A binder for this site on the addiction module toxin RelE faces a mixed chemical problem. A short stretch of helix and a neighbouring loop set nonpolar side chains among polar and charged ones. Covering a nonpolar group is generally favorable, but taking water away from a charge is costly unless a partner replaces it.

The target sequence is: MKKYKIYHSARFDGELAKFDLDFQRRVDKIEGQLVDNPYTGDPLNVKWFREKRIGKYRVYYLIYEDFSAVFMVGISEKKDQQRVINTIRLMFDFFKKEIGDLFDDKDIT

The starting binder, a nanobody, is: EVQLVESGGGVVQPGRSLRLSCAASGFTFSNYEDHWVRQAPGKGLEWIGNINSGGSTKYNPSLKSLVTISRDDSTNTLYLQMNSLRAEDTAIYYCARIDYDSRTSDTKITSWGKGTLVTVSS

Modelled complex:
Amino acid sequence: MKKYKIYHSARFDGELAKFDLDFQRRVDKIEGQLVDNPYTGDPLNVKWFREKRIGKYRVYYLIYEDFSAVFMVGISEKKDQQRVINTIRLMFDFFKKEIGDLFDDKDIT
Amino acid sequence: EVQLVESGGGVVQPGRSLRLSCAASGFTFSNYEDHWVRQAPGKGLEWIGNINSGGSTKYNPSLKSLVTISRDDSTNTLYLQMNSLRAEDTAIYYCARIDYDSRTSDTKITSWGKGTLVTVSS
């Protein structure tokens, strides 16, 4: 049974830090589920870009099968979903580089 | 592949309006979305809005009353009209096109312009 490792983008960490501990605990629980099966979230146009719900909030992540990795990339309220989803879609190449740098010795600065 | 070139940036006084242009050239599929995005100094990217190939627009709710996106298909030019500019609107403004190949679920080709600087200063 494949296990996935959870990574956070700098964007995600910045957004998460604004939430209280109760919300952060809910994110931790979601991440535990994603370790076992990252495809439990709702797909957003492509199968490797997904969301999970926490009340009125959405947590966005990418699945990189080549690295057995889940990359947490954003949080939004439902009312801001279109803005955040479109920002993430435009940044796919940047996120792939960010996660790839964690698994490569090459310095890409 | 498509090439995008923004223009119309510069220094403007607060309260004024400005229209940015993004000229597109090269090949694109029939299903695409054109986006405006900005990056203020020291901040991340902020999505402004988009217009799809059918002319339907969507906007960042926090900017919706201040901006209008349009496209002239005869010149293949995307526009961003910005009104009541403020100092916090100082940023590099980018256009981007997401091209869809409807035959594959993973094929999205994103092309970016070089950006045009808008400085709102009194």
């Amino acid at each position: 049974m494949k296990k996935y490792k959870i990574y956070h983008s700098a964007r995600f960490d910045g957004e998460l830090a604004k939430f209280d501990l109760d919300f952060q605990r809910r994110v931790d629980k979601i991440e535990g589920q994603l370790v076992d099966n990252p495809y439990t979230g709702d797909p957003l146009n492509v199968k490797w870009f997904r969301e999970k719900r926490i009340g009125k909030y959405r947590v966005y992540y990418l699945i990189y099968e080549d690295f057995s990795a889940v990359f947490m990339v954003g949080i939004s309220e439902k009312k801001d979903q279109q803005r955040v989803i479109n920002t993430i879609r435009l940044m796919f190449d940047f996120f792939k580089k960010e996660i790839g740098d964690l698994f490569d010795d090459k310095d890409i600065t | 592949e498509v090439q995008l070139v923004e223009s119309g940036g510069g220094v403007v006084q607060p309260g004024r309006s400005l229209r940015l242009s993004c000229a597109a050239s090269g090949f694109t599929f029939s299903n695409y979305e054109d986006h405006w995005v900005r990056q203020a100094p020291g901040k991340g990217l902020e999505w402004i809005g988009n217009i799809n190939s059918g002319g339907s627009t969507k906007y960042n709710p926090s900017l919706k009353s201040l901006v209008t996106i349009s496209r002239d298909d005869s010149t293949n030019t995307l526009y961003l009209q910005m009104n009541s500019l403020r100092a916090e609107d100082t940023a590099i403004y980018y256009c981007a096109r997401i091209d869809y190949d409807s035959r594959t679920s993973d094929t999205k080709i994103t092309s970016w312009g070089k950006g045009t600087l808008v400085t709102v200063s009194s």

All structures and binding outcomes here are computed predictions, not measurements. Positions are numbered sequentially along each chain, without an antibody numbering scheme. Every change is made in the binder, whose variable loops are CDR1, CDR2 and CDR3, and each candidate is built on and compared with the best design so far.

The first candidate changes H to L at position 35, in CDR1. The starting design cannot be placed reliably on the target, so the contacts of its residues are unknown. With this change applied, binding is predicted to be reduced. The variant cannot be placed either, leaving no contacts to explain the loss.

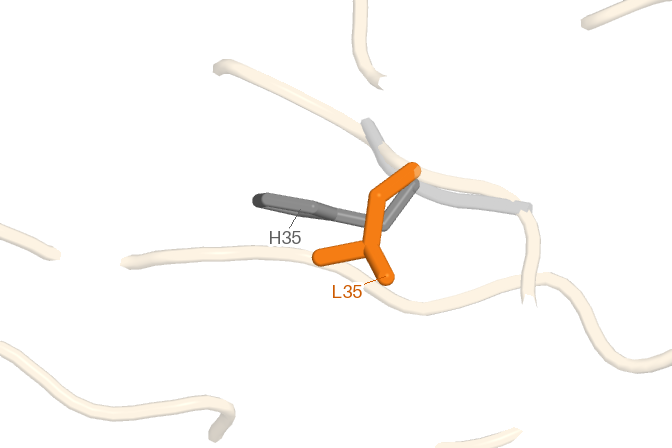
H to L at position 35, with the old side chain gray and the new one orange; target residues, blue in close-ups, are too distant to be drawn here. These views use one predicted model apiece and draw its polar contacts as dashes; only those that persist from model to model count as bonds in the text.

The next candidate combines K to H at position 58, in CDR2, with I to E at position 98, in CDR3. This variant is expected to bind less strongly. Its position on the target is uncertain, and neither change can be blamed separately.

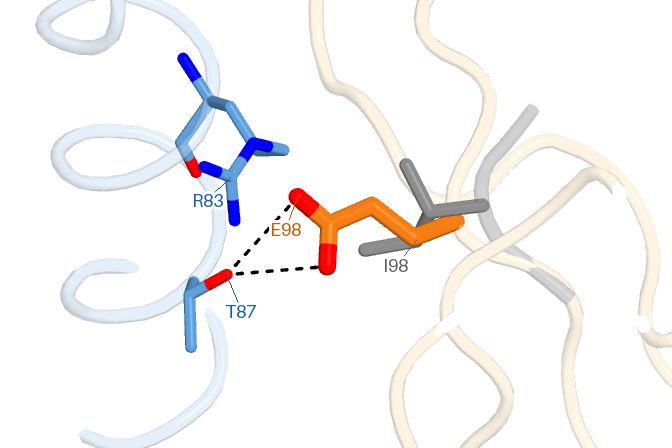
I to E at position 98, with target R83 and T87.

Now consider I to V at position 98, which shortens the side chain by one carbon. The variant's affinity is estimated to be lower than that of the starting design. No dependable structure emerges, though the result may mean that bulk is useful here.

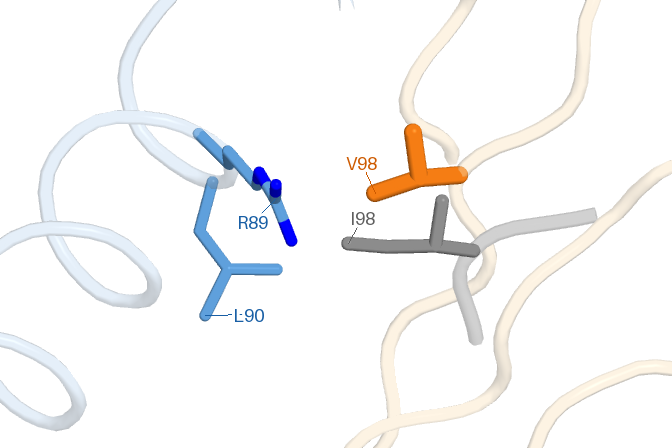
I to V at position 98, with target R89 and L90.

Further along CDR3, S to Y at position 105 comes with D to R at position 106. Together they make the nanobody bind worse in the prediction. The pair adds a ring and reverses a charge, but with no reliable complex, the cause stays open.

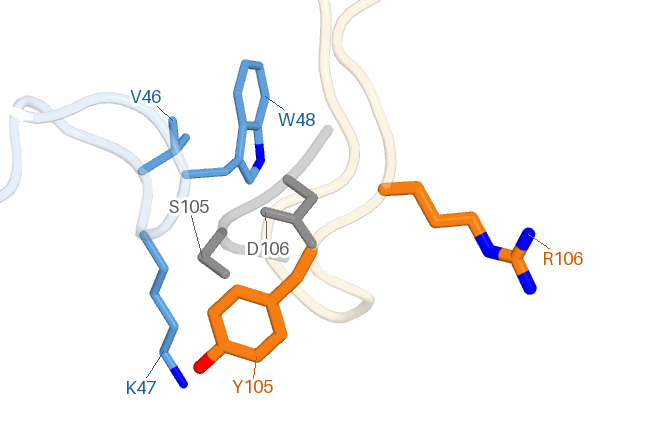
S to Y at position 105 and D to R at position 106, with target V46, K47 and W48.

Another CDR3 candidate changes Y to T at position 100, trading an aromatic ring of unknown contacts for a small polar group. With it applied, predicted binding is greatly enhanced, and the change is carried forward. The binder now takes a defined position, yet its T100 only grazes target R89. Perhaps the gain comes from removing a ring that obstructs the approach or distorts the loop.

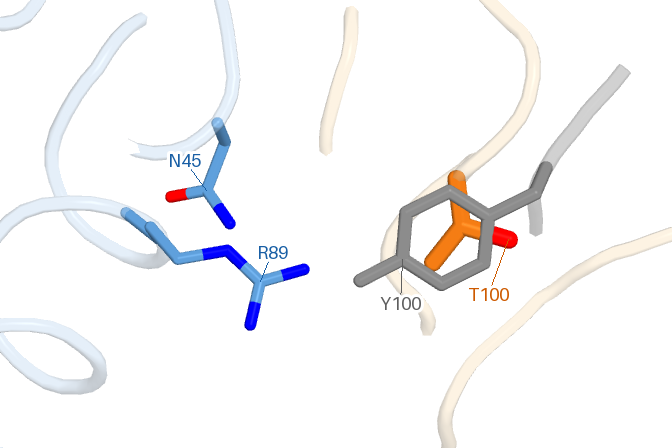
Y to T at position 100, with target N45 and R89.

On this new background, I to E at position 98 is paired with I to L at position 109. Binder I98 rests against target R89 and L90, while binder I109 lies on target F92 and makes a backbone hydrogen bond to target D93. The variant is expected to bind far less strongly, and it loses its defined placement. A carboxylate beside a leucine could be costly, as could altered branching at position 109, but the effects cannot be separated.

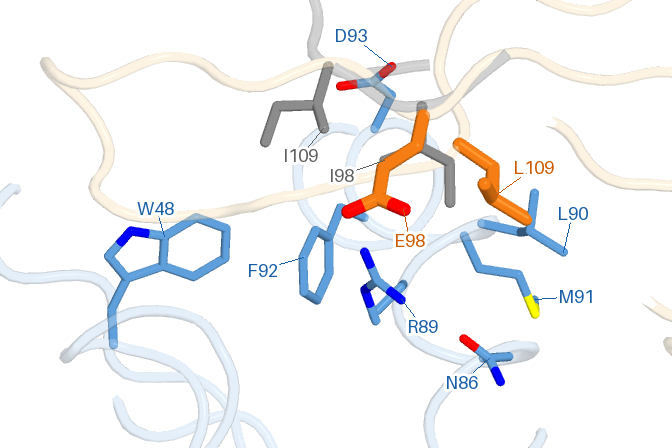
I to E at position 98 and I to L at position 109, with target residues including R89, L90, F92 and D93.

Changing E to Q at position 33, in CDR1, neutralizes a residue that forms a salt bridge with target R89. Affinity is estimated to be lower than that of the best design so far. Binder Q33 only brushes target N86 and R89, although binder N50 gains a hydrogen bond to target N86. Since Q and E are nearly the same size, the missing charge is the likely cause.

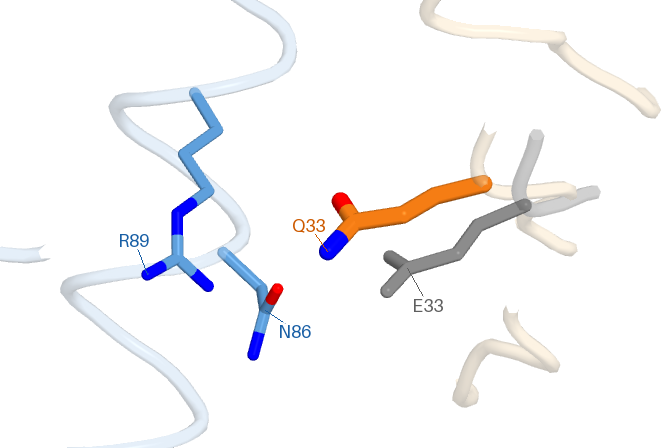
E to Q at position 33, with target N86 and R89.

Next comes K to I at position 108, in CDR3, where the lysine makes only glancing contact with target D93. The change makes the design bind better in the prediction, and it is kept. Binder I108 sits against target V46 and F92. Contact with this nonpolar patch may help, as may removing a long, charged side chain from its vicinity.

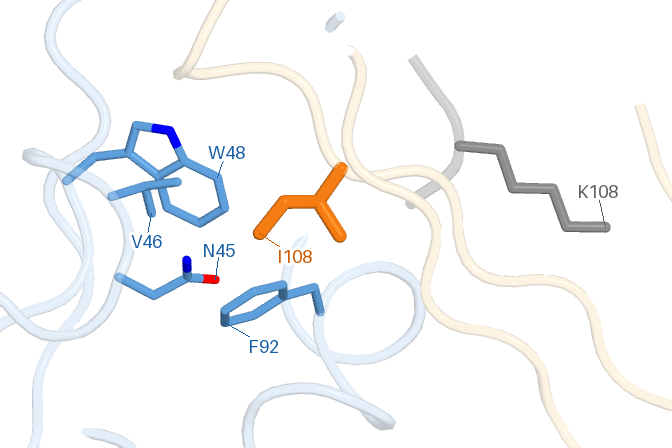
K to I at position 108, with target N45, V46, W48 and F92.

Take H to E at position 35, where the histidine now lies against target N86 and L90. With this change applied, modelled binding is sharply reduced. No trustworthy complex remains; plausibly, a flexible acid cannot reproduce the fit of the ring.

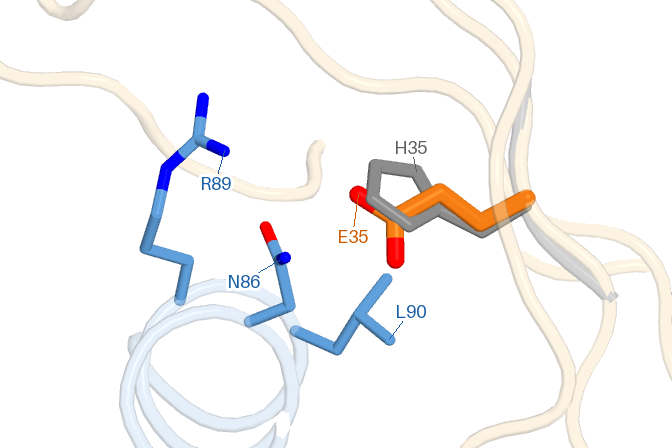
H to E at position 35, with target N86, R89 and L90.

The change I to Y at position 98 enlarges the residue that meets target R89 and L90. This variant is expected to bind about as strongly, and the isoleucine stays. Tyrosine keeps both contacts and also reaches target F92. The position seems to have room for a ring, but an added contact need not bring an added benefit.

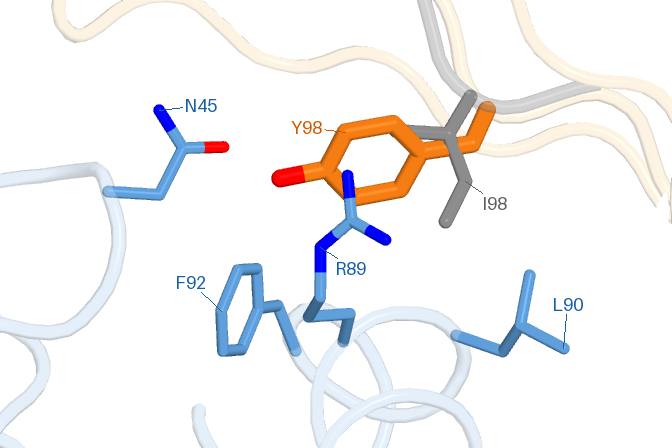
I to Y at position 98, with target N45, R89, L90 and F92.

The following candidate joins D to F at position 106 with I to S at position 108. Binder D106 lies along target K47, forms a salt bridge with it, and makes a backbone hydrogen bond to target W48; binder I108 touches target V46 and F92. Affinity is estimated to be far lower than that of the best design so far. The phenylalanine meets target W48 and E65, the serine retains only target F92, and binder N50 gains a hydrogen bond to target N86. The lost salt bridge is a reasonable suspect, though this pair alone cannot establish that.

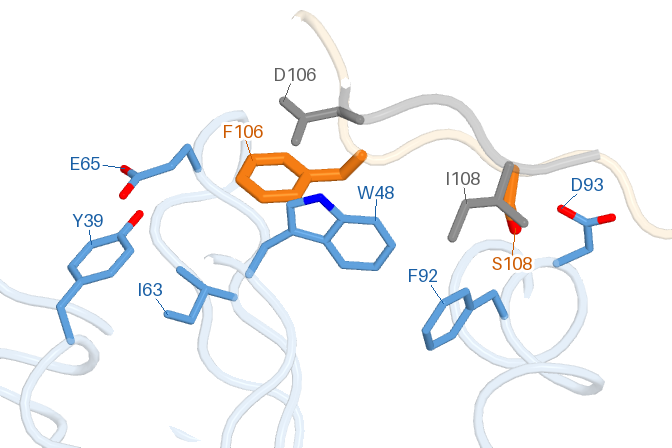
D to F at position 106 and I to S at position 108, with target residues including W48, E65 and F92.

The change E to K at position 33 reverses the charge that pairs with target R89. It makes the nanobody bind much worse in the prediction. Binder K33 puts a positive charge near that arginine, so repulsion presumably replaces attraction, which would explain a heavier loss than with neutral glutamine.

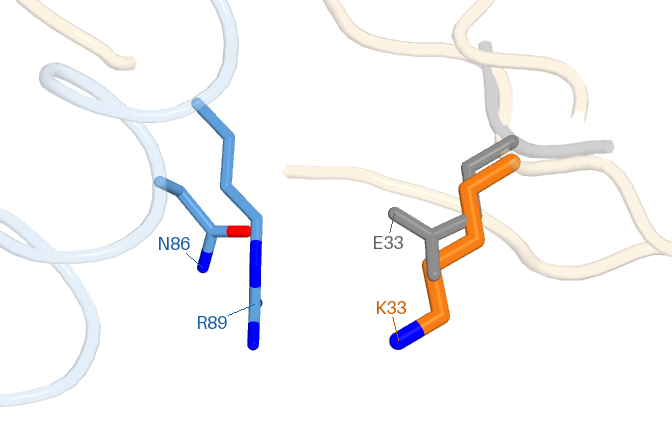
E to K at position 33, with target N86 and R89.

At the base of CDR3, A to F at position 96 enlarges a residue that just reaches target L90. With this change applied, computed binding is greatly reduced. The binder no longer settles convincingly on the target, possibly because the ring has no room.

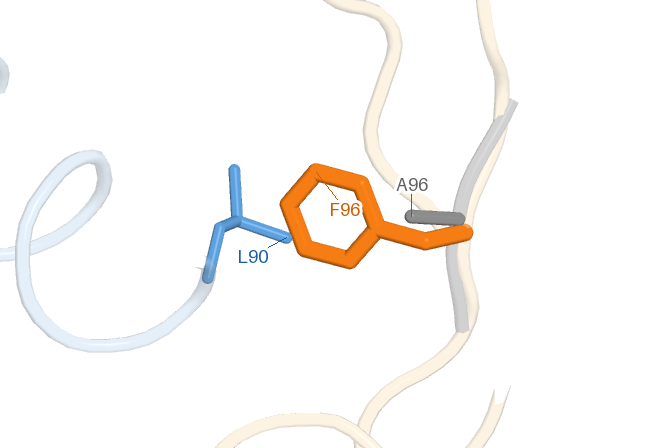
A to F at position 96, with target L90.

Now take D to W at position 106, replacing the aspartate that engages target K47 and W48. The variant is expected to bind far less strongly. Its contacts cannot be assigned, but a bulky, neutral indole offers the target lysine no opposite charge, which may account for the loss.

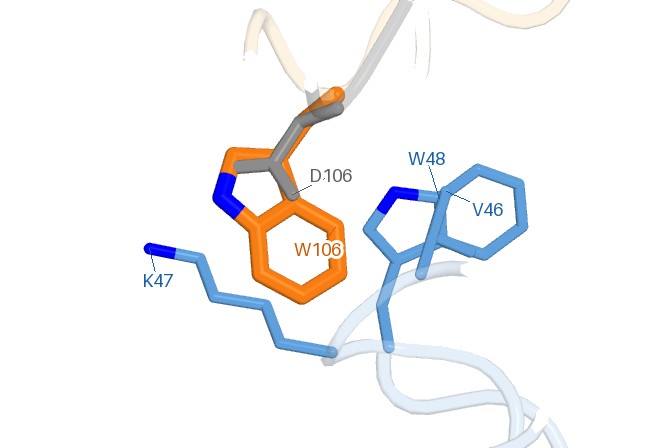
D to W at position 106, with target V46, K47 and W48.

The change H to M at position 35 swaps the ring touching target N86 and L90 for a flexible nonpolar chain. Estimated affinity is far lower than that of the best design so far, and the placement becomes uncertain. With L, E and M all faring worse, histidine's flat, polar ring seems suited to lying between an amide and a hydrocarbon.

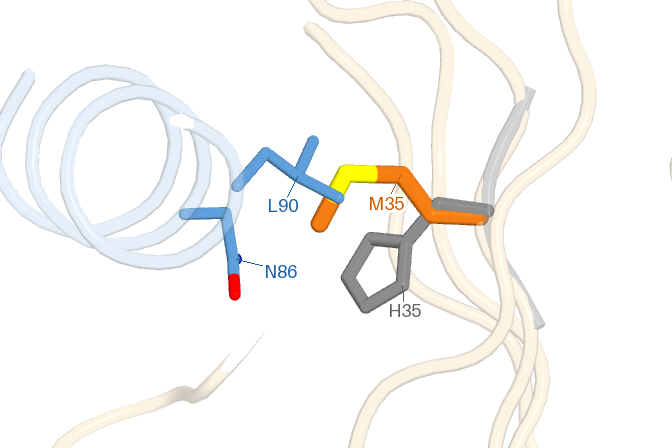
H to M at position 35, with target N86 and L90.

Combining E to Q at position 33 with D to F at position 106 replaces the partners of target R89 and K47. The pair makes the design bind much worse in the prediction. No reliable arrangement is found, plausibly because neither salt bridge can form.

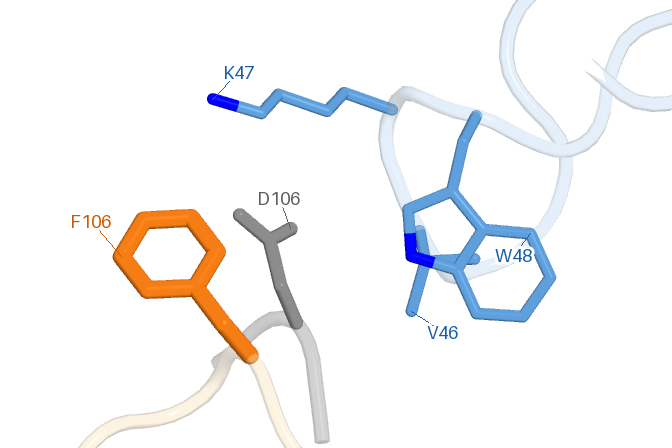
D to F at position 106, with target V46, K47 and W48.

Next, D to F at position 106 is made alone, again replacing the residue bonded to target K47 and W48. With it applied, predicted binding is greatly reduced, and the complex is poorly defined. This change thus suffices for a large loss without either earlier companion, supporting the inference that the acid matters.

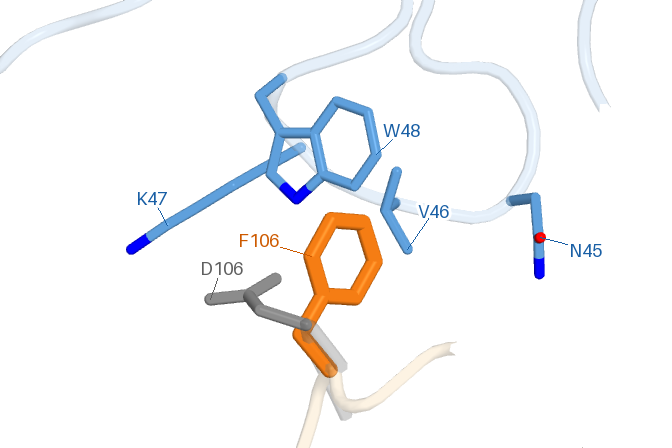
D to F at position 106, with target N45, V46, K47 and W48.

Another candidate pairs K to N at position 58 with I to S at position 108. The lysine leans on target Q82, and the isoleucine on target V46 and F92. This variant is expected to bind more strongly, and both changes are kept. Binder N58 stays against target Q82 and adds a hydrogen bond to it, while binder S108 keeps contact with target F92 but loses target V46. Pairing two amides may help, although neither change is tested alone. Evidently position 108 need not be large and nonpolar in this setting.

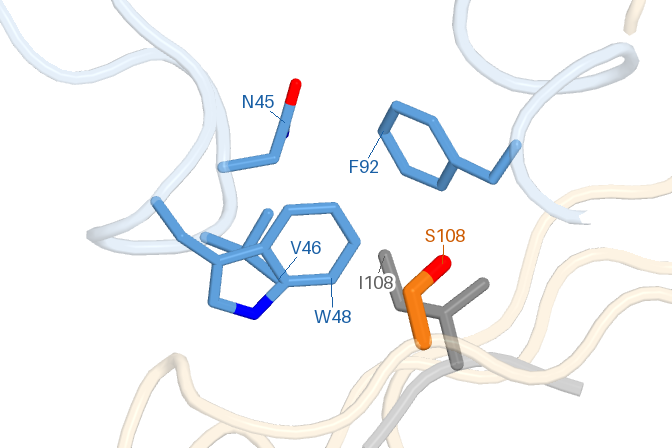
I to S at position 108, with target N45, V46, W48 and F92.

This last candidate is the best overall: EVQLVESGGGVVQPGRSLRLSCAASGFTFSNYEDHWVRQAPGKGLEWIGNINSGGSTNYNPSLKSLVTISRDDSTNTLYLQMNSLRAEDTAIYYCARIDTDSRTSDTSITSWGKGTLVTVSS

It differs from the start by K to N at position 58, Y to T at position 100 and K to S at position 108. Its predicted binding is far better than that of the start, and its modelled interface carries moderate confidence.

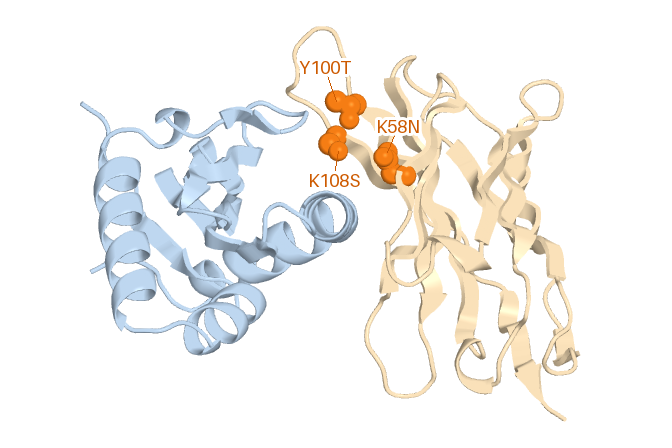
The whole final complex, with the target pale blue, the binder pale orange and the side chains that differ from the start as orange spheres.

For this target, the predictions favor acids facing two positive charges: binder E33 opposite target R89, and binder D106 opposite target K47. Backbone hydrogen bonds from binder S105 to target K47 and from binder D106 to target W48 further engage the target loop. Against the helix, they favor histidine at binder position 35 and a bulky, uncharged side chain, I or Y, at position 98. The binder framework also takes part, though untested by changes: W47 meets target Q82, R83 and N86, binder N60 meets target R83, and binder W112 meets target L90.

Elsewhere on the binder, the predictions favor small residues, A at position 96 and T at position 100. At position 108 they favor an uncharged residue touching target F92, best of all serine accompanied by an asparagine at position 58 that bonds to target Q82. They argue against neutralizing or reversing the charge at position 33, replacing the histidine at position 35, and placing aromatic rings at positions 96, 100 or 106.